Mutating a nanobody against an Enterobacterales response regulator

The target is a response regulator from Enterobacterales, possibly a single domain of it: MKILIADDNIYKQDILSAYIKNKFPDADISQSYSFNSTRKQIFENVFSLILLDMTMPTFDSNDKSATVSESRNRPLAGKEIISSMAYRKLYSPVILVTQFEVFGRHNQLTSIDDIFDEINGLYPDIIKGSVLFDFQSDSWKSKLDNFILNMELK

The starting nanobody, numbered sequentially rather than by an antibody scheme: QVQLVESGGGLVQAGGSLRLSCAASGFTLPIAAMRWYRQAPGKEREWVAAIYVDGGITYYADSVKGRFTISRDNAKNTVYLQMNSLKPEDTAVYYCNVAVKLSDGEIEDYWGQGTQVTVSA

Predicted starting complex, target first:
């Protein structure tokens, strides 16, 4: 069983990794921290489950260092990755795990529920759920448990 | 060159205390997290505690919550593990881990050589 955790937040990565190891002690956990490395992992491997953040920075080989994360942040990175998977006929199951209820910038905000409904309507073979992650509570665990149970992972 | 120097291990009686230190040097990229792992004989390496540079957030394994405290000295790039109320089950080699954020946004882990902690009944 191979599981990918795709998230740029190292603290969230450690928490999710501990959760997965507790649920699946023998799971092979892969971790990616950027949009580019996440795409590479997904295109090169088949996963039993992908825990995917909605927002991730894009990094490239350019030497632009000063706060490039603002201009290179992808507030809908998770949607872009799922769309790219569907185009390539890659059907590794995805659960969105995000800290944010809304996405976008300024007056063009979209709720996580609206994004999930859109993705689920377009790519029901890929998206399996969405979970709001909170560092200060364990409520995300029970939601994630329910999605995983319904998937009957091997 | 990167160096992780652990110290503070030793033999202690159950109920006692030890303080581990890990001094990190030679890093040219930002440290994102400093962590402690342990490995008991015949067991897999397990995570113990972490401190994250952003916000100074700490996170602990359930087996050590309330007994162990991780902290760091920002000026020295040194992480500490204060271990109180030690139990024989805490006997292990304790490893320092430093996570560094690379220019492409990926994370690279560095490991120390380990320091032995032995808790006698």
């Amino acid at each position: 069983m191979k599981i990918l955790i795709a998230d740029d937040n190292i603290y969230k990565q450690d928490i999710l990794s501990a959760y997965i190891k507790n649920k699946f002690p023998d799971a092979d956990i892969s971790q990616s921290y950027s949009f580019n490395s996440t795409r590479k992992q997904i295109f090169e491997n088949v996963f039993s489950l992908i825990l995917l953040d909605m927002t991730m920075p894009t990094f490239d080989s350019n030497d632009k260092s000063a706060t490039v994360s603002e201009s290179r942040n992808r507030p809908l990175a998770g949607k872009e990755i799922i769309s790219s998977m569907a185009y390539r006929k890659l059907y590794s199951p995805v659960i969105l795990v995000t800290q944010f209820e809304v996405f976008g910038r300024h007056n063009q905000l979209t709720s996580i529920d609206d994004i999930f409904d859109e993705i689920n309507g377009l790519y029901p073979d890929i998206i399996k759920g969405s979970v709001l992650f909170d560092f200060q509570s364990d409520s995300w665990k029970s939601k994630l448990d329910n999605f995983i149970l319904n998937m009957e992972l091997k | 060159q990167v160096q992780l120097v652990e110290s503070g291990g030793g033999l202690v009686q159950a109920g006692g205390s030890l303080r581990l230190s890990c001094a990190a040097s030679g890093f040219t990229l930002p440290i994102a997290a400093m962590r402690w792992y342990r490995q008991a004989p015949g067991k897999e390496r397990e995570w113990v505690a972490a401190i994250y540079v952003d916000g100074g957030i700490t996170y602990y394994a359930d087996s050590v919550k309330g007994r162990f405290t991780i902290s760091r000295d920002n000026a020295k790039n040194t992480v500490y593990l204060q271990m109180n109320s030690l139990k024989p089950e805490d006997t292990a080699v304790y490893y320092c881990n430093v996570a560094v954020k690379l220019s492409d946004g990926e994370i690279e882990d560095y490991w120390g050589q380990g320091t032995q902690v032995t808790v006698s009944a």

All structures and binding effects here are computed estimates that only experiments could confirm.

Step 1 is Y52F in the binder's CDR2. Computationally, this variant binds far less favorably than the starting design, which remains the current lead. Y52 rests against target I10, Y11 and D14 and hydrogen bonds to D14, whereas the mutant cannot be placed reliably on the target. Phenylalanine keeps the ring and lacks only the hydroxyl, so the bond to D14 is the likely loss.

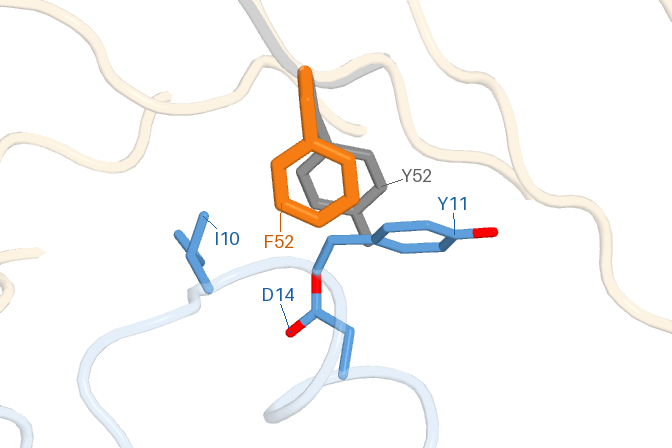
Y52F laid onto the earlier design's pose, with the old side chain in gray, the new one in orange, and target I10, Y11 and D14 in blue. Here and below, any dashes link polar atoms that lie close in one sampled model; the text counts only contacts that most of the models share.

Step 2 is G105I in CDR3. Set against the current lead, the variant is predicted to be a much weaker binder. G105 only grazes target Y33 and F59, and with isoleucine no dependable complex emerges. A branched side chain may crowd this spot or restrict a backbone shape that glycine allows.

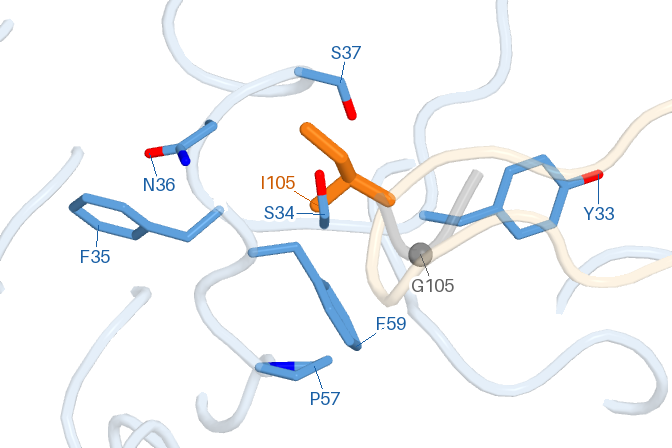
G105I laid onto the earlier design's pose, near target Y33, S34, S37 and F59.

In step 3, swapping in R35A in CDR1 is expected to leave the nanobody a far weaker binder. R35 forms a salt bridge with target D14. Alanine has neither the charge nor the reach for it, and the binding mode becomes uncertain. Together with Y52F, this points to the acidic D14 as an anchor on the target helix.

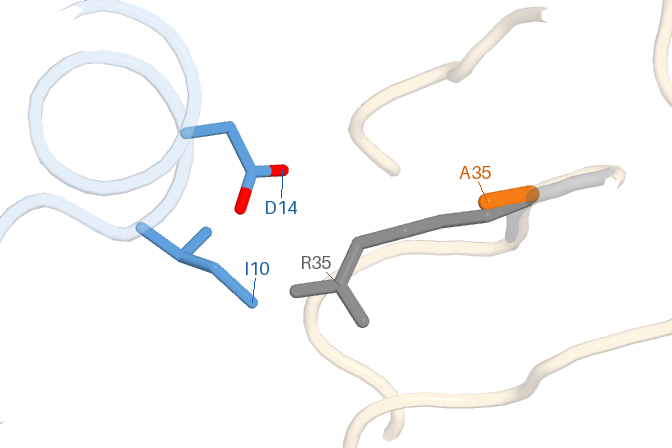
R35A laid onto the earlier design's pose, beside target I10 and D14.

Step 4 is G105A in CDR3. In the calculation, the binder carrying it compares very unfavorably with the current lead. Glycine's light touch on target Y33 and F59 again gives way to an unresolved pose. Since even a methyl group is costly, glycine's backbone freedom or its lack of a side chain probably matters more than its contacts.

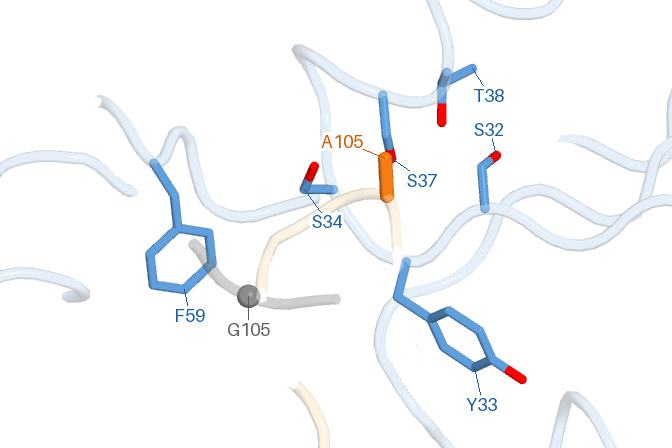
G105A laid onto the earlier design's pose, near target Y33, S34, S37 and F59.

Step 5, the CDR3 variant E106Y, is modelled as a much weaker binder than the current lead. E106 hydrogen bonds to the backbone of target Y33 and S34 and to the S34 and S37 side chains, while lying against Y33 and S37. The tyrosine variant has no trustworthy placement. A carboxylate can accept several hydrogen bonds at once, an arrangement that a bulky phenol is unlikely to reproduce.

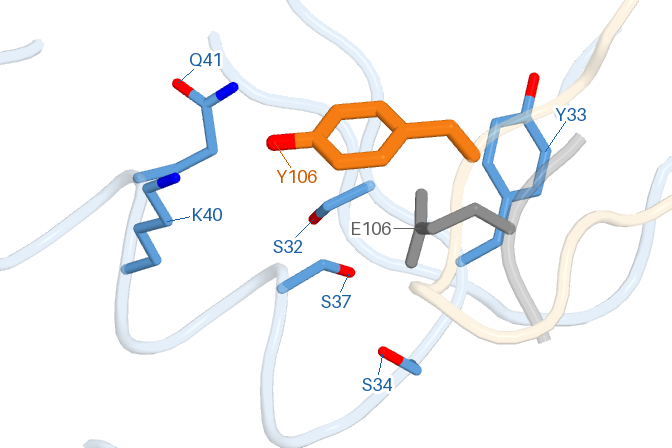
E106Y with target S32, Y33, S34, S37, K40 and Q41.

In step 6, introducing D104F in CDR3 is predicted to weaken binding greatly. D104 only brushes target S34 and F59, and the mutant finds no convincing pose. Such slight contacts do not explain the loss, though a small polar residue may help shape the loop next to G105.

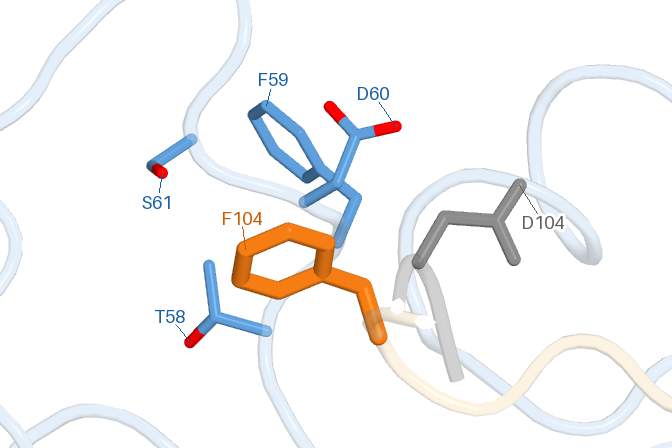
D104F with target T58, F59, D60 and S61.

Step 7 is A99L, early in CDR3. Computationally, it binds less favorably than the current lead, though the drop is smaller than in the preceding steps. A99 lies just within reach of target I10. Leucine could in principle extend that hydrophobic contact, but its complex is poorly defined, suggesting limited room.

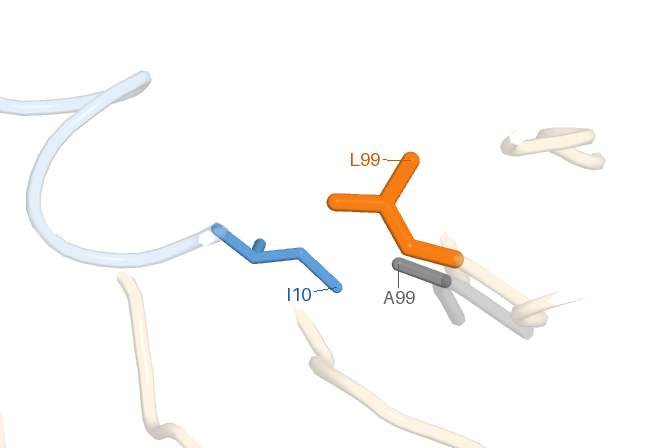
A99L beside target I10.

Step 8 is A50V in CDR2. Next to the current lead, this variant is a far weaker binder in the prediction. A50 makes marginal contact with target D14, and valine leaves the pose unsettled. The added bulk may disturb the way binder R35 and Y52 meet that aspartate.

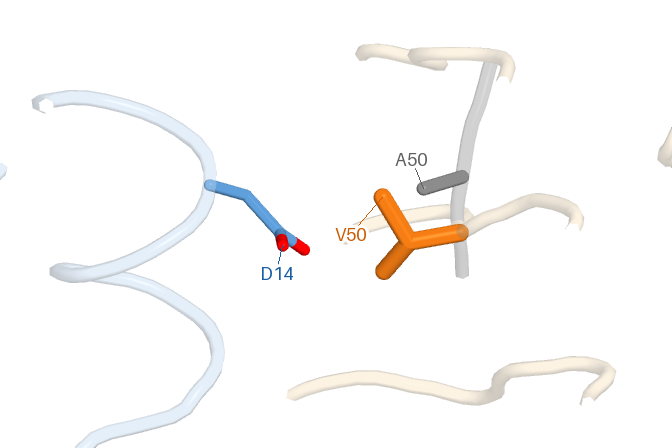
A50V beside target D14.

In step 9, swapping in I57F in CDR2 is expected to make the nanobody a stronger binder. Both isoleucine and phenylalanine pack against target Y11, so the partner is unchanged. The aromatic ring plausibly offers the tyrosine a broader, flatter surface. I57F is carried forward in the current lead.

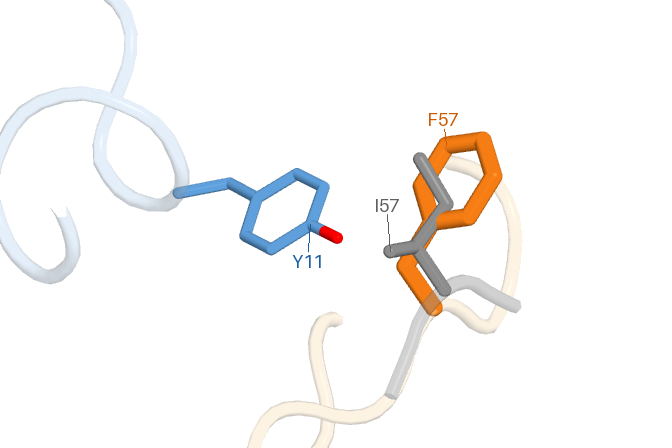
I57F beside target Y11.

Step 10 adds E106M in CDR3. The computed binding is far less favorable than that of the current lead. Here E106 lies against target S32, Y33 and S37 and keeps its hydrogen bonds to Y33, S34 and S37, while methionine yields no reliable complex. Methionine is flexible and similar in length to glutamate, so the site appears to need the polar end group.

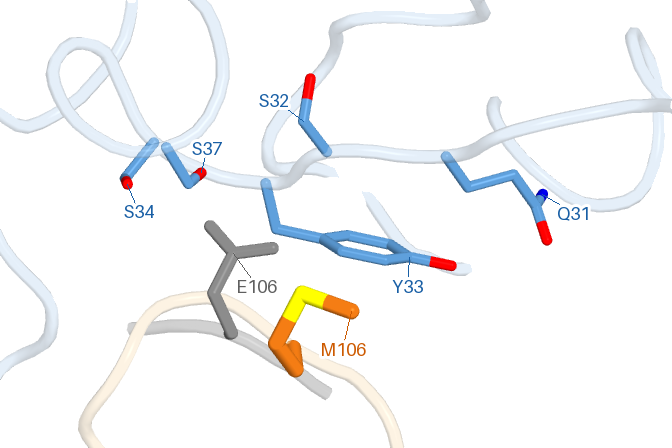
E106M with target Q31, S32, Y33, S34 and S37.

Step 11, the CDR2 variant A50H, is predicted to be a much weaker binder than the current lead. Alanine sits at the edge of target D14, and with histidine the binder has no clear placement. A polar ring fares badly just as valine does, which suggests that size is the shared problem.

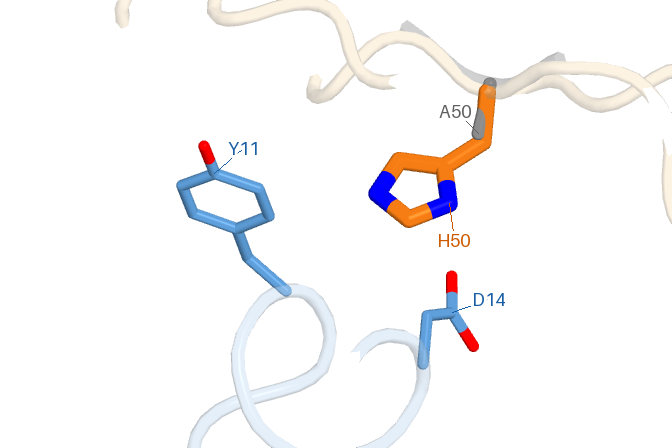
A50H laid onto the earlier design's pose, near target Y11 and D14.

In step 12, introducing Y59F in the binder's CDR2 is predicted to strengthen binding. The tyrosine contacts target Y11 and I15, and phenylalanine keeps both while adding D14 and A18. Without the hydroxyl, the ring may settle more closely along the helix. Over in CDR3, binder S103 gains a hydrogen bond to the backbone of target A66, and its own backbone bonds to target S69. The current lead now carries I57F and Y59F.

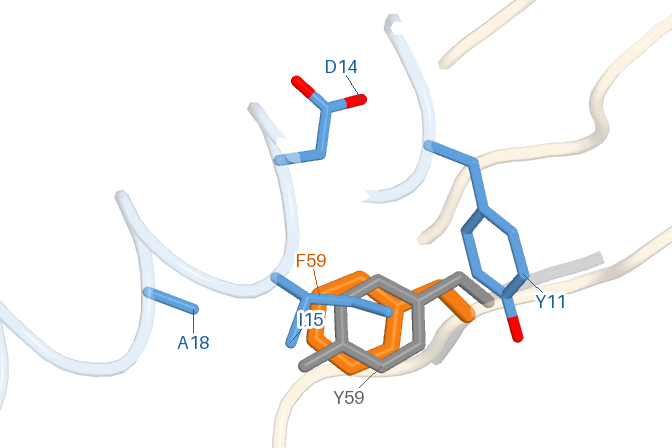
Binder mutation Y59F with target Y11, D14, I15 and A18.

Step 13 is L102T in CDR3. Computationally, it binds comparably to the current lead, and it is not kept. L102 leans on target K64, whereas the shorter threonine holds no lasting contact. Binder S103 also loses its packing on target A66 and its hydrogen bonds to A66 and S69. These loop contacts therefore seem dispensable, and the gain from Y59F more likely comes from the helix.

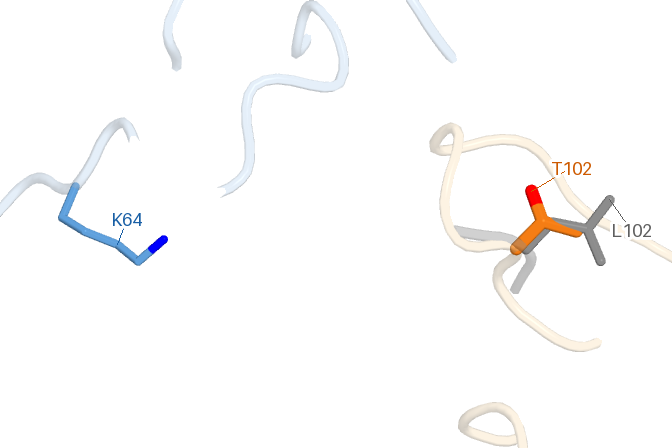
L102T beside target K64.

Step 14 is R35K in CDR1. Set against the current lead, it is modelled as a far weaker binder. Lysine still forms the salt bridge with target D14, although binder S103 loses its backbone bond to target S69 and binder E106 its contact with target S32. The contacts do not fully explain so large a drop. Charge alone appears insufficient, and arginine's reach and flat guanidinium group may hold a better geometry.

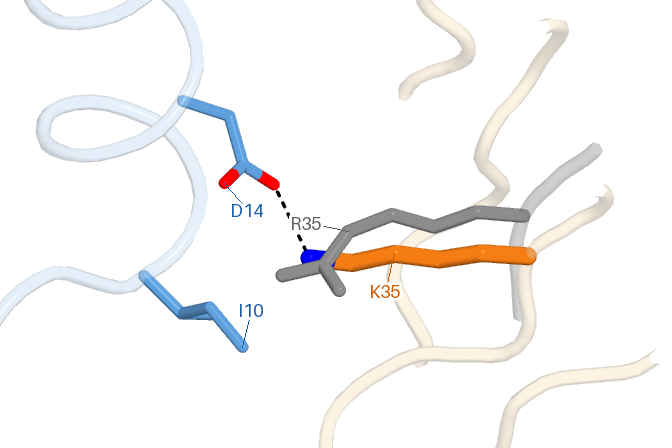
R35K beside target I10 and D14.

In step 15, swapping in E106M, now alongside both CDR2 phenylalanines, is again expected to leave a much weaker binder. The glutamate's hydrogen bonds to target Y33, S34 and S37 give way to an uncertain pose. Better packing on the helix does not seem to compensate for losing this polar anchor.

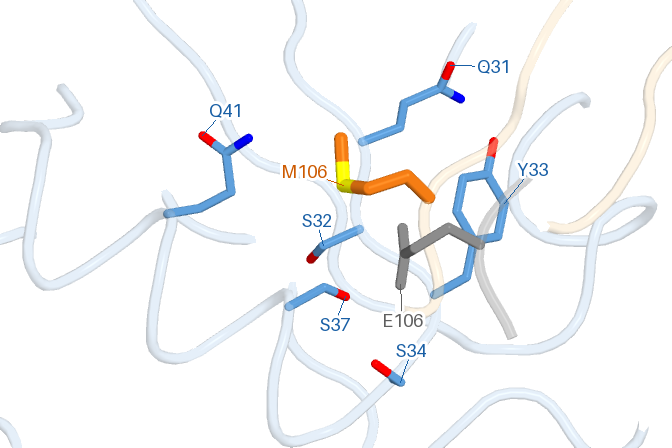
E106M with target Q31, S32, Y33, S34, S37 and Q41.

Step 16 is F57I, restoring the starting residue in CDR2. In the calculation, this binder compares unfavorably with the current lead, so F57 stays. Either side chain touches target Y11. The result agrees with step 9 and indicates that the ring's advantage holds with either tyrosine or phenylalanine at binder position 59.

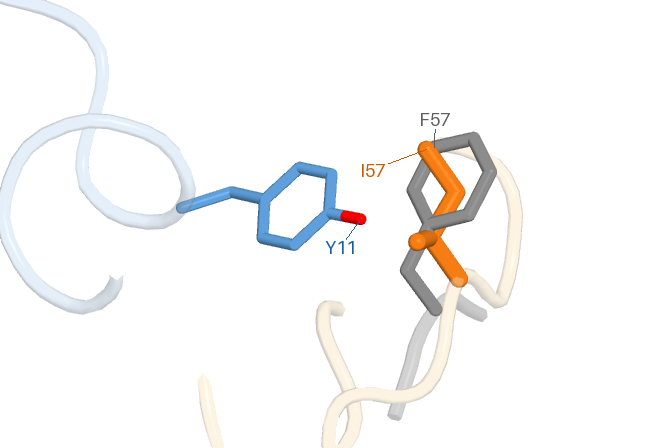
F57I beside target Y11.

Step 17, F59H in the binder's CDR2, gives a predicted weaker binder than the current lead. Phenylalanine spans target Y11, D14, I15 and A18, while histidine retains only Y11. Binder L102 also leaves target K64, and binder S103 loses its packing and hydrogen bond with target A66. The smaller, more polar ring probably suits the hydrophobic surface of I15 and A18 less well, consistent with phenylalanine also outperforming tyrosine.

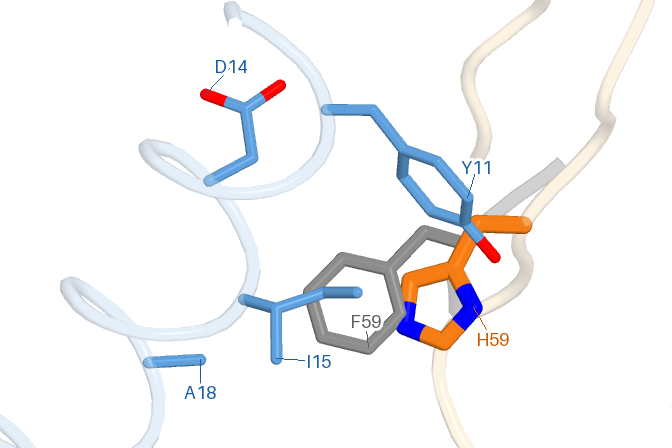
Binder mutation F59H with target Y11, D14, I15 and A18.

The best design overall is the one from step 12, carrying I57F and Y59F. It is predicted to bind far better than the starting nanobody, with moderate confidence in the modelled interface.

Its sequence: QVQLVESGGGLVQAGGSLRLSCAASGFTLPIAAMRWYRQAPGKEREWVAAIYVDGGFTFYADSVKGRFTISRDNAKNTVYLQMNSLKPEDTAVYYCNVAVKLSDGEIEDYWGQGTQVTVSA

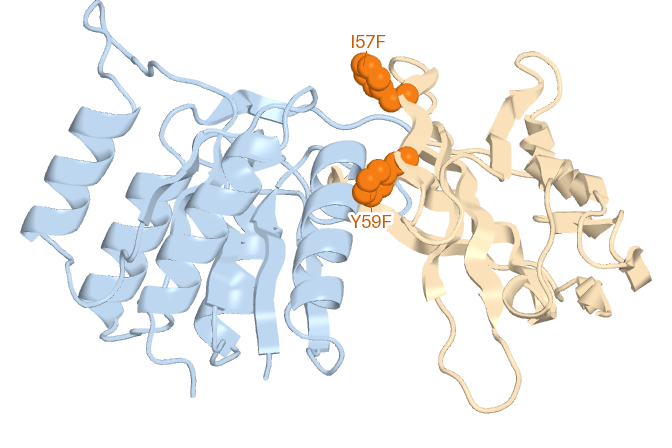
The whole final complex, with the target in pale blue, the binder in pale orange, and the side chains changed by I57F and Y59F as orange spheres.

The predictions favor a binder that holds two polar sites on this target. At target D14, they favor arginine at binder position 35 for the salt bridge and tyrosine at 52 for the hydrogen bond, and even the conservative replacements lysine and phenylalanine are very costly. At target Y33, S34 and S37, they favor glutamate at binder position 106, where neither methionine nor tyrosine substitutes.

The predicted gains come from aromatic packing along the target helix. Phenylalanine at binder position 57 covers target Y11, and phenylalanine at 59 extends across Y11, D14, I15 and A18, where the more polar rings do less well. Binder A32 and I107 touch target I10, with I107 also meeting Y33, but neither is tested by mutation.

The predictions disfavor added bulk at binder A50 and A99, a side chain at G105, and phenylalanine in place of D104, even though these residues hardly touch the target in the starting design. Binder position 102 appears more tolerant, accepting threonine with little predicted change.